# Substitutions in a minibinder against an HTH arsR-type domain-containing protein

The target is an HTH arsR-type domain-containing protein from Candidatus Dojkabacteria bacterium, or possibly one domain of it.

Target sequence: MLSKLFISKVRIKMLNQFLMDPQQEYHVRGLVRILEEEINAVRRELQNLESAGILISKRKGNKLFYKLDESCRYLVDLTRLMYQDRDDIVEIHTAISKVSNIQMALITENYLKNSYEHDYDIDMLILGEVDVNELTVAIKKIEEKLGKELRVTVLHQKDLEFSYKKRDDFLLNILRGDKIFLIGSDKDLI

Starting binder sequence: MADKLLKKIKSLYKSSKNAMIKAMFLRLYYELNRAKDKGKFNKEFKIKFYKKLRIALIKEKKLD

Computed backbone of the complex, before any changes:
């Protein structure tokens, strides 16, 4: 999707690299190695992203290092856009779109950042009158393509309403974190 | 064998009212399903699986 909006593959790769680890600095030769791109293409895109206000540079000795400019107003929006174009996110969306009766499906911060605190943390929350057998087939296909297991749960509307009445930290923490809606929107969670 | 246990876990998931507990039961359901599909529903798996299931049941009882 993004490759058709942005002509430069190097720019997309570079944005992903910086947004994946927002505090990391890179020098030019390090990025050339990481991105597996030609050095002159990397230099041009670094300069383009700096002039756009997305990156800042800092000289350390003879080397020029780049990092995200934390003052850039649209870094959050850009990060969310880049999440939607991730190959794994696209694969998940494709598979679950074939499952009947999903009212809403979201990918949690746990999945997006590969960060888990509790053994009950989940990757994907689904809302709807979903057939668990049909979902199991779709999840199996996703897991085979991704090469990893997914932590998925399904709630009905009544389960959501009950959790809100109890002020359940489990659901509230999912709702307050970063997330991507694959089906439906935050309006389905009221 | 595994099919009977899968039905039981699915029933526990459906009957639970707590979102965290429902997540734990559905995760166990998929773990068991993967083991069945890969032919890994053996004694070693069963010991670890039943330990996890017992933990989930204890947590559910504490929340009720």
């Amino acid at each position: 999707m993004l490759s058709k909006l942005f002509i430069s593959k190097v720019r997309i790769k570079m944005l992903n690299q910086f947004l994946m680890d927002p505090q990391q600095e890179y020098h030019v030769r390090g990025l050339v190695r990481i991105l597996e791109e030609e050095i002159n293409a990397v230099r041009r895109e670094l300069q383009n992203l700096e002039s756009a206000g997305i990156l800042i540079s800092k000289r350390k000795g003879n080397k020029l290092f780049y990092k995200l400019d934390e003052s850039c107003r649209y870094l959050v929006d850009l990060t969310r856009l880049m999440y939607q174009d991730r190959d794994d996110i696209v694969e998940i969306h494709t598979a679950i779109s074939k499952v009947s009766n999903i009212q809403m499906a979201l990918i949690t911060e746990n999945y997006l950042k590969n960060s888990y605190e509790h053994d009950y943390d989940i990757d994907m929350l689904i809302l709807g009158e979903v057939d668990v057998n049909e979902l199991t087939v779709a999840i199996k296909k996703i897991e085979e393509k991704l090469g990893k297991e997914l932590r998925v749960t399904v709630l009905h509307q009544k389960d959501l309403e009950f959790s809100y009445k109890k002020r359940d930290d489990f659901l509230l923490n999912i709702l307050r974190g970063d997330k991507i809606f694959l089906i439906g929107s935050d309006k389905d969670l009221i | 064998m595994a099919d009977k246990l899968l039905k039981k876990i699915k029933s526990l998931y459906k009957s639970s009212k707590n979102a965290m507990i429902k997540a734990m039961f559905l995760r166990l359901y998929y773990e068991l399903n993967r083991a069945k599909d890969k032919g890994k529903f053996n004694k070693e798996f069963k010991i670890k699986f039943y330990k996890k299931l017992r933990i989930a049941l204890i947590k559910e009882k504490k929340l009720d």

All structures and binding effects described here are computed predictions, not experimental measurements.

Design 1. The substitution A23T is made in helix 2 of the starting binder, where Ala23 rests against the target's Thr153 and Phe170. The predicted effect is strongly positive, and this design becomes the baseline, the best so far, on which further substitutions are made and judged. Thr23 keeps both contacts and adds a hydrogen bond to Thr153. Threonine probably suits this mixed site because it offers a hydroxyl and a methyl group in little space. Elsewhere, binder Leu26, Arg27 and Tyr30 gain contacts with target Val132, Asp121 and Ile139 respectively, while binder Lys17 and Met24 draw away from target Phe162 and Tyr120.

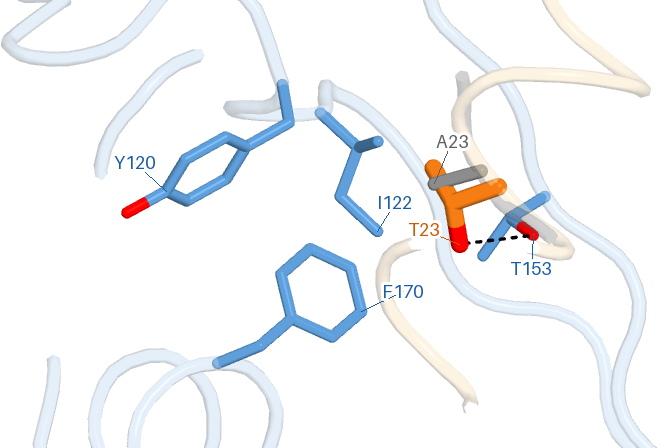
A23T is shown with the old side chain in gray, the new one in orange, and target Tyr120, Ile122, Thr153 and Phe170 in blue. Each close-up shows one of several predicted models, with close polar atoms joined by dashes; a bond that most other predictions lack is treated as absent in the text.

Design 2. T23H and Y30V are combined in helix 2. Binder Thr23 is hydrogen-bonded to target Thr153 beside Phe170, and binder Tyr30 lies against the target's Thr136 and Ile139. The modelled interface deteriorates sharply, and the baseline stands. No reliable binding arrangement emerges. Histidine may be too bulky for its site, or valine too short to replace the ring, but their effects cannot be separated.

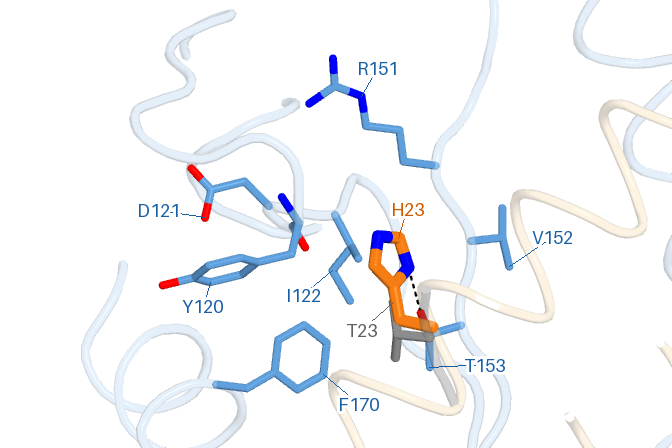
T23H is shown near target Tyr120, Ile122, Thr153 and Phe170.

Design 3. K22R and R34M alter charged residues of helix 2. Lys22 touches target Leu155 and forms a salt bridge with Asp159, while Arg34 pairs with target Glu143 and Glu149 and hydrogen-bonds to the backbone of Leu150. The pair is predicted to impair binding severely and is dropped. The binder cannot be placed with confidence. Since K22R keeps its charge and R34M does not, the latter is the likelier cause, though this design alone cannot show it.

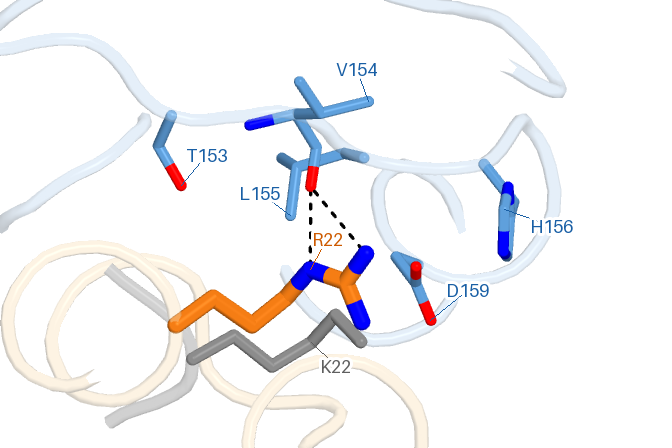
K22R appears beside target Leu155, His156 and Asp159.

Design 4. M20R replaces a helix 2 methionine that lies against the rings of target Tyr120 and Phe170. The predicted effect is negative, so Met20 stays. Arg20 still touches both rings and adds salt bridges to target Asp168 and Asp169, while binder Tyr30 loses contact with target Ile139. The new ion pairs may not repay the cost of drawing a charge out of water beside an aromatic patch.

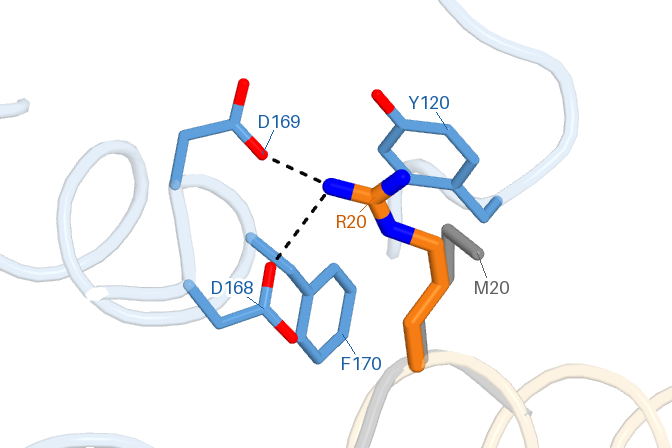
M20R is drawn with target Tyr120, Asp168, Asp169 and Phe170.

Design 5. R34V puts a small branched residue in place of the arginine that engages target Glu143, Glu149 and the Leu150 backbone. It is predicted to impair binding greatly and is not kept. The model finds no dependable placement for the binder. Valine has no charge or side-chain hydrogen-bond donor, so it presumably leaves this acidic site without a partner.

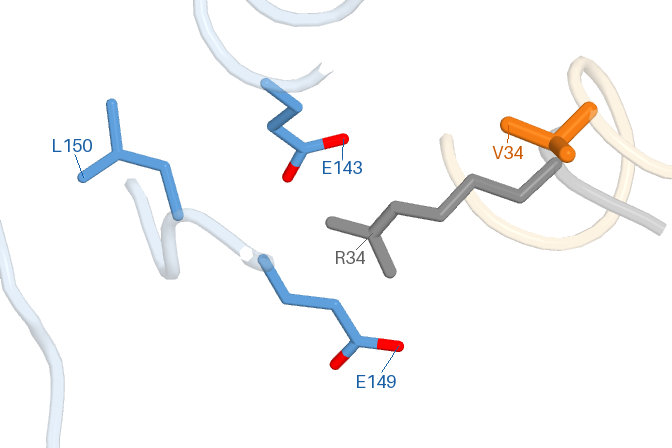
R34V is shown with target Glu143, Glu149 and Leu150.

Design 6. K22I changes the lysine that lies along target Leu155 and pairs with Asp159. The modelled interface deteriorates markedly, and Lys22 is retained. Ile22 touches both residues but cannot form the salt bridge. In helix 1, binder Lys10 loses target Val132 and Asn133, and binder Tyr13 loses its hydrogen bond to target Val154, although contacts appear elsewhere with target Phe162 and Val152. A branched, nonpolar side chain may sit poorly beside the aspartate and shift the binder.

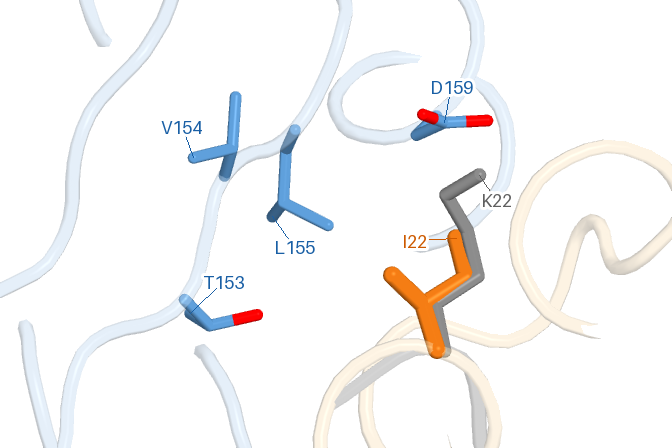
K22I appears with target Thr153, Val154, Leu155 and Asp159.

Design 7. R27L and R34W replace arginines of helix 2. Arg27 hydrogen-bonds to the backbone of target Asp119 and Asp121 and lies against the like-charged Arg151, while Arg34 pairs with target Glu143 and Glu149. The predicted effect is strongly negative, and the baseline is unchanged. The complex is too uncertain for contacts to be read. Given design 5, losing Arg34 could explain the whole result, so little can be inferred about Leu27.

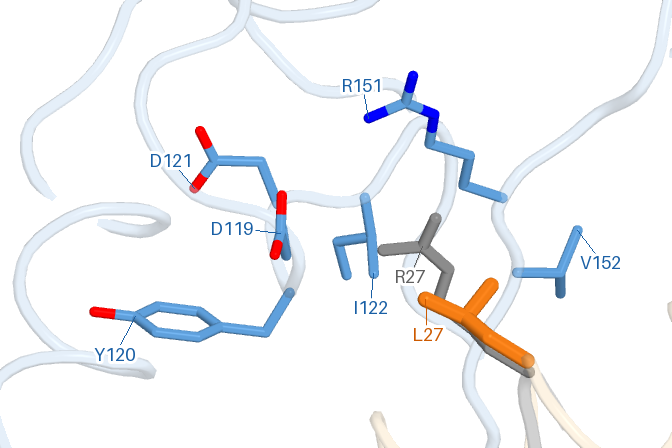
R27L is laid onto the earlier design's pose, near target Asp119, Tyr120, Ile122 and Arg151.

Design 8. Y13R is made in helix 1, where Tyr13 touches target Val154 and hydrogen-bonds to its backbone. This substitution is predicted to impair binding severely and is set aside. No credible bound structure results. A flexible, charged side chain is probably a poor replacement for a ring lying on a nonpolar strand residue.

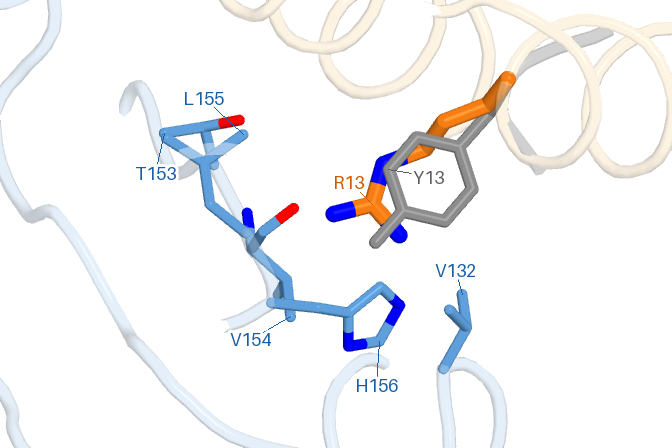
Y13R is overlaid on the earlier design's pose, with target Val132, Val154 and His156.

Design 9. R34M is now made alone, at the arginine facing target Glu143, Glu149 and Leu150. The modelled interface deteriorates greatly, and Arg34 remains. The binder again has no well-defined position, so R34M is enough to account for design 3, and the effect of K22R remains unknown. Methionine is long and flexible, which suggests that this site needs arginine's charged, hydrogen-bonding tip and that length alone does not suffice.

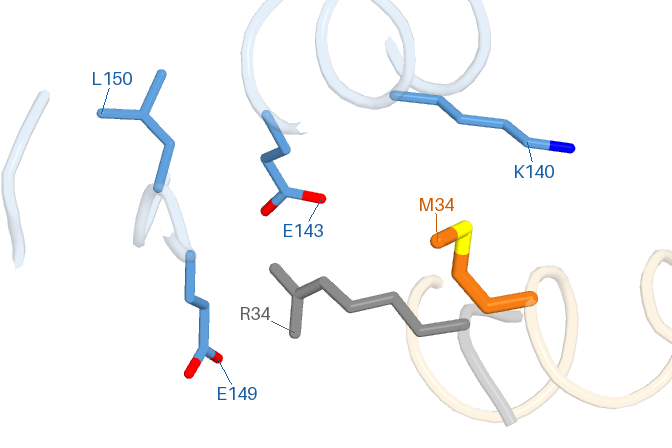
R34M is drawn among target Lys140, Glu143, Glu149 and Leu150.

Design 10. Y30D exchanges the tyrosine resting on the target's helical Thr136 and Ile139 for aspartate. With a strongly negative predicted effect, it is not carried forward. The model yields no trustworthy complex. Aspartate probably both removes nonpolar contact and brings a charge to a largely hydrophobic surface.

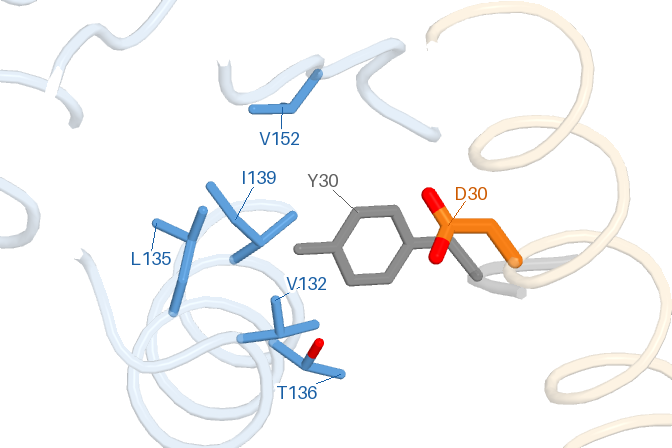
Y30D is shown near target Leu135, Thr136, Ile139 and Val152.

Design 11. K10L replaces a helix 1 lysine that touches target Val132 and hydrogen-bonds to Asn133. It is predicted to improve binding, and the baseline now carries K10L and A23T. Leu10 keeps the Val132 contact and gives up the hydrogen bond. Binder Leu26 and Tyr29 also lose their links to target Val132 and Asn133, so the contacts alone do not explain the gain. Leucine may simply be a better hydrophobic partner for valine.

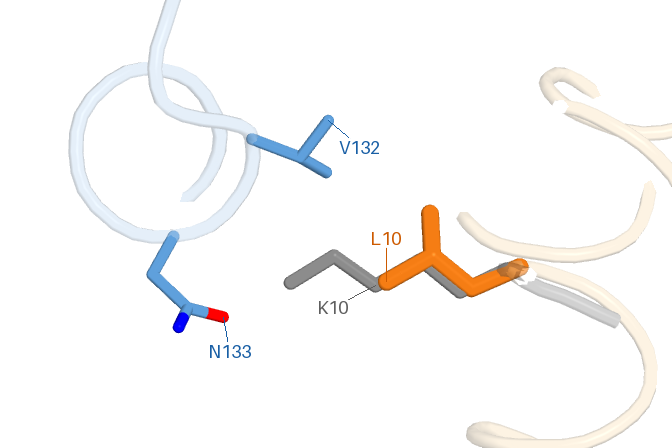
K10L appears beside target Val132 and Asn133.

Design 12. K17M and R27F are made together. Lys17, in a binder loop, only grazes target Asp159 and Phe162, while Arg27 bonds to the backbone of target Asp119 and Asp121 next to Arg151. The predicted effect is roughly neutral, and neither is adopted. Met17 settles against Phe162, and Phe27 against target Tyr120, Ile122 and Arg151, with further contacts gained at target Val132 and Asn133. Nonpolar contact and relief of charge repulsion may just offset the lost hydrogen bonds.

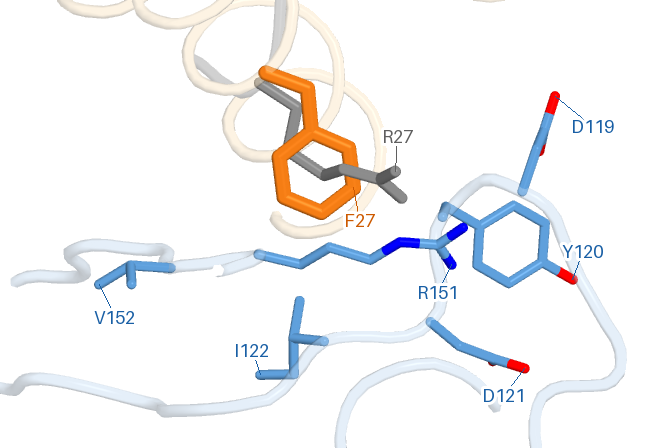
R27F is drawn with target Asp119, Tyr120, Asp121, Ile122 and Arg151.

Design 13. Y29F removes the hydroxyl from a helix 2 tyrosine that leans on target Val132. Predicted binding is essentially unchanged, and the baseline keeps Tyr29. Phe29 makes the same contact, while binder Lys22 regains its salt bridge to target Asp159 and binder Leu26 returns to Val132. The hydroxyl seems dispensable, and restoring that salt bridge brings no evident gain.

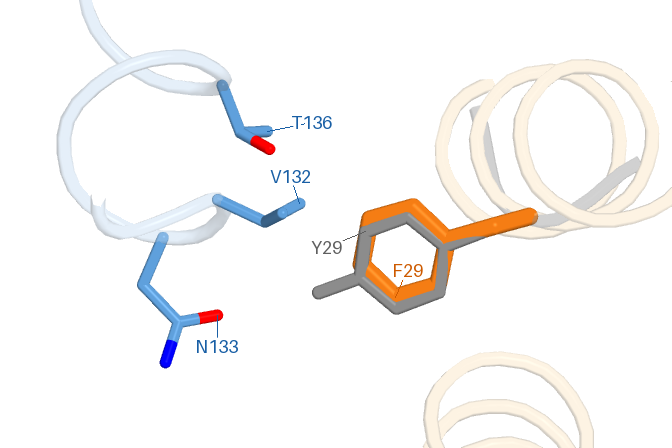
Y29F is shown with target Val132, Asn133 and Thr136.

Design 14. R27L and Y30L place leucines on neighbouring turns of helix 2. Arg27 bonds to the backbone of target Asp119 and Asp121 beside Arg151, and Tyr30 at this stage touches and hydrogen-bonds to target Thr136. The modelled interface improves, and both substitutions join the baseline. Leu27 meets target Tyr120, Ile122 and Arg151, and Leu30 fits among target Thr136, Ile139 and Val152. Binder Ala19, Tyr29 and Asn33 gain contacts with target Leu171, Asn133 and Thr136 respectively. Closer hydrophobic fit and less repulsion are plausible reasons, but neither leucine can be credited alone, and design 12 removed the same repulsion without a net gain.

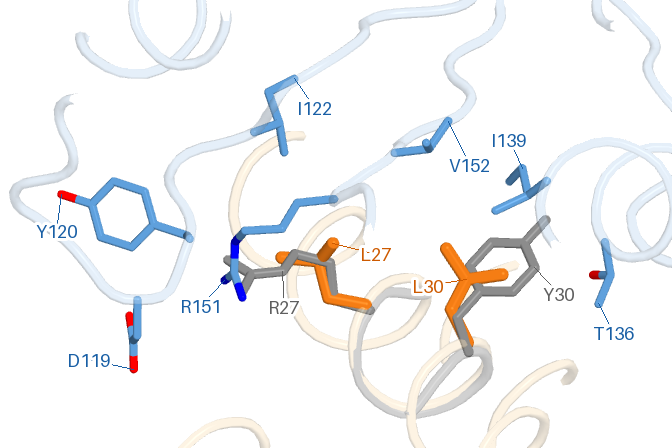
R27L and Y30L appear with target Tyr120, Ile122, Thr136, Ile139, Arg151 and Val152.

Design 15. M20L changes the methionine lying against target Tyr120 and Phe170. The modelled interface holds about level, so Met20 is kept. Leu20 touches the same rings. Together with design 4, this suggests that nonpolar character matters more here than exact shape.

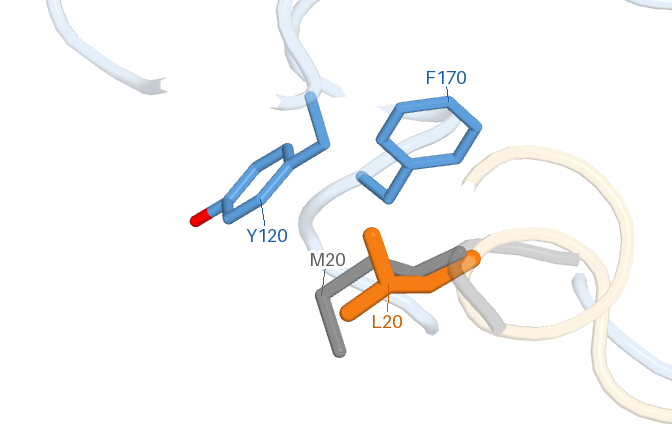
M20L is shown beside target Tyr120 and Phe170.

Design 16. Y13W and A19V enlarge residues in helices 1 and 2. Tyr13 touches target Val154 and bonds to its backbone, and Ala19 sits among target Leu155, Phe170 and Leu171. Little change in binding is predicted, and the baseline stands. Trp13 preserves the Val154 interactions and reaches target Val132. Val19 keeps Leu155 and Phe170 but trades Leu171 for the target's polar Asp159, Ser163 and Asp168. Both appear tolerated, although opposing effects could be cancelling.

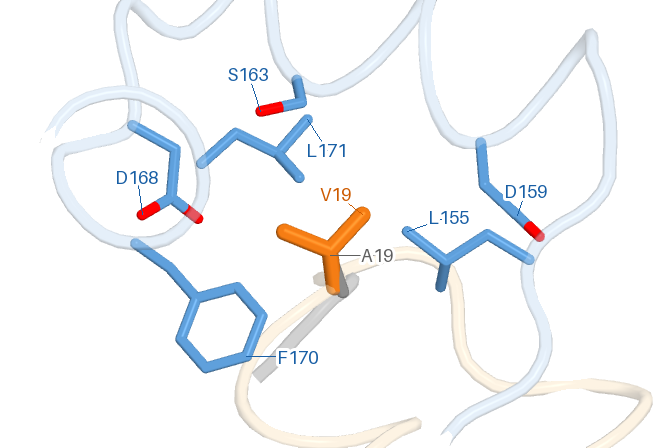
A19V is drawn among target Leu155, Asp159, Ser163, Asp168, Phe170 and Leu171.

Design 17. Y13F takes the hydroxyl from the tyrosine that rests on target Val154 and bonds to its backbone. The predicted effect is about neutral, and Tyr13 stays. Phe13 keeps the contact without the hydrogen bond. As phenylalanine and, in combination, tryptophan are accepted where arginine is not, the ring is probably what counts.

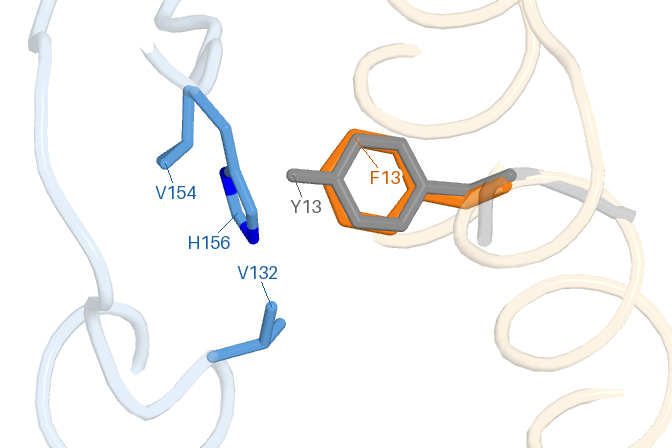
Y13F appears with target Val132, Val154 and His156.

The best design overall is design 14, which carries K10L, A23T, R27L and Y30L. It is predicted to bind far better than the starting binder, and its interface is modelled with confidence.

Final binder sequence: MADKLLKKILSLYKSSKNAMIKTMFLLLYLELNRAKDKGKFNKEFKIKFYKKLRIALIKEKKLD

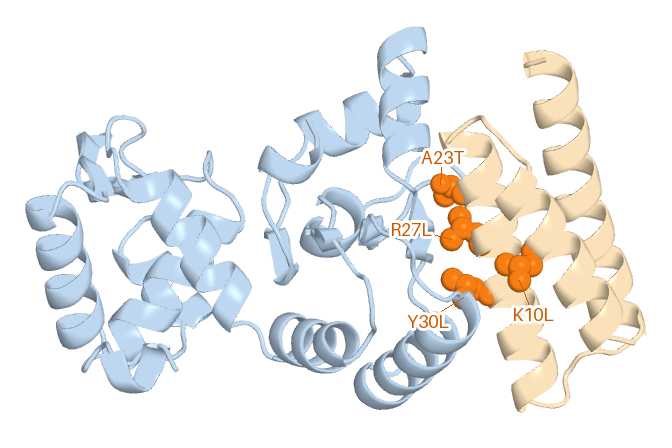
The whole final complex is shown with the target in pale blue, the binder in pale orange and the side chains that differ from the start as orange spheres.

The predictions favor a binder whose helix 2 lays a mostly nonpolar face along the target strand from Arg151 to Leu155, with polar groups at specific sites. Binder position 23 does best with a compact threonine that hydrogen-bonds to target Thr153. Position 34 calls for arginine against target Glu143 and Glu149, as every design lacking it is predicted to be far worse.

Around these, the models favor leucine at binder position 10 against target Val132, and leucines at 27 and 30, taken as a pair, against target Tyr120, Ile122, Ile139 and Val152. They also favor an aromatic ring at 13, a nonpolar side chain at 20 and lysine over isoleucine at 22, while tyrosine and phenylalanine serve about equally at 29. The choices to avoid are a hydrophobic residue at 34, arginine at 13 or 20, aspartate at 30, and histidine at 23 combined with valine at 30.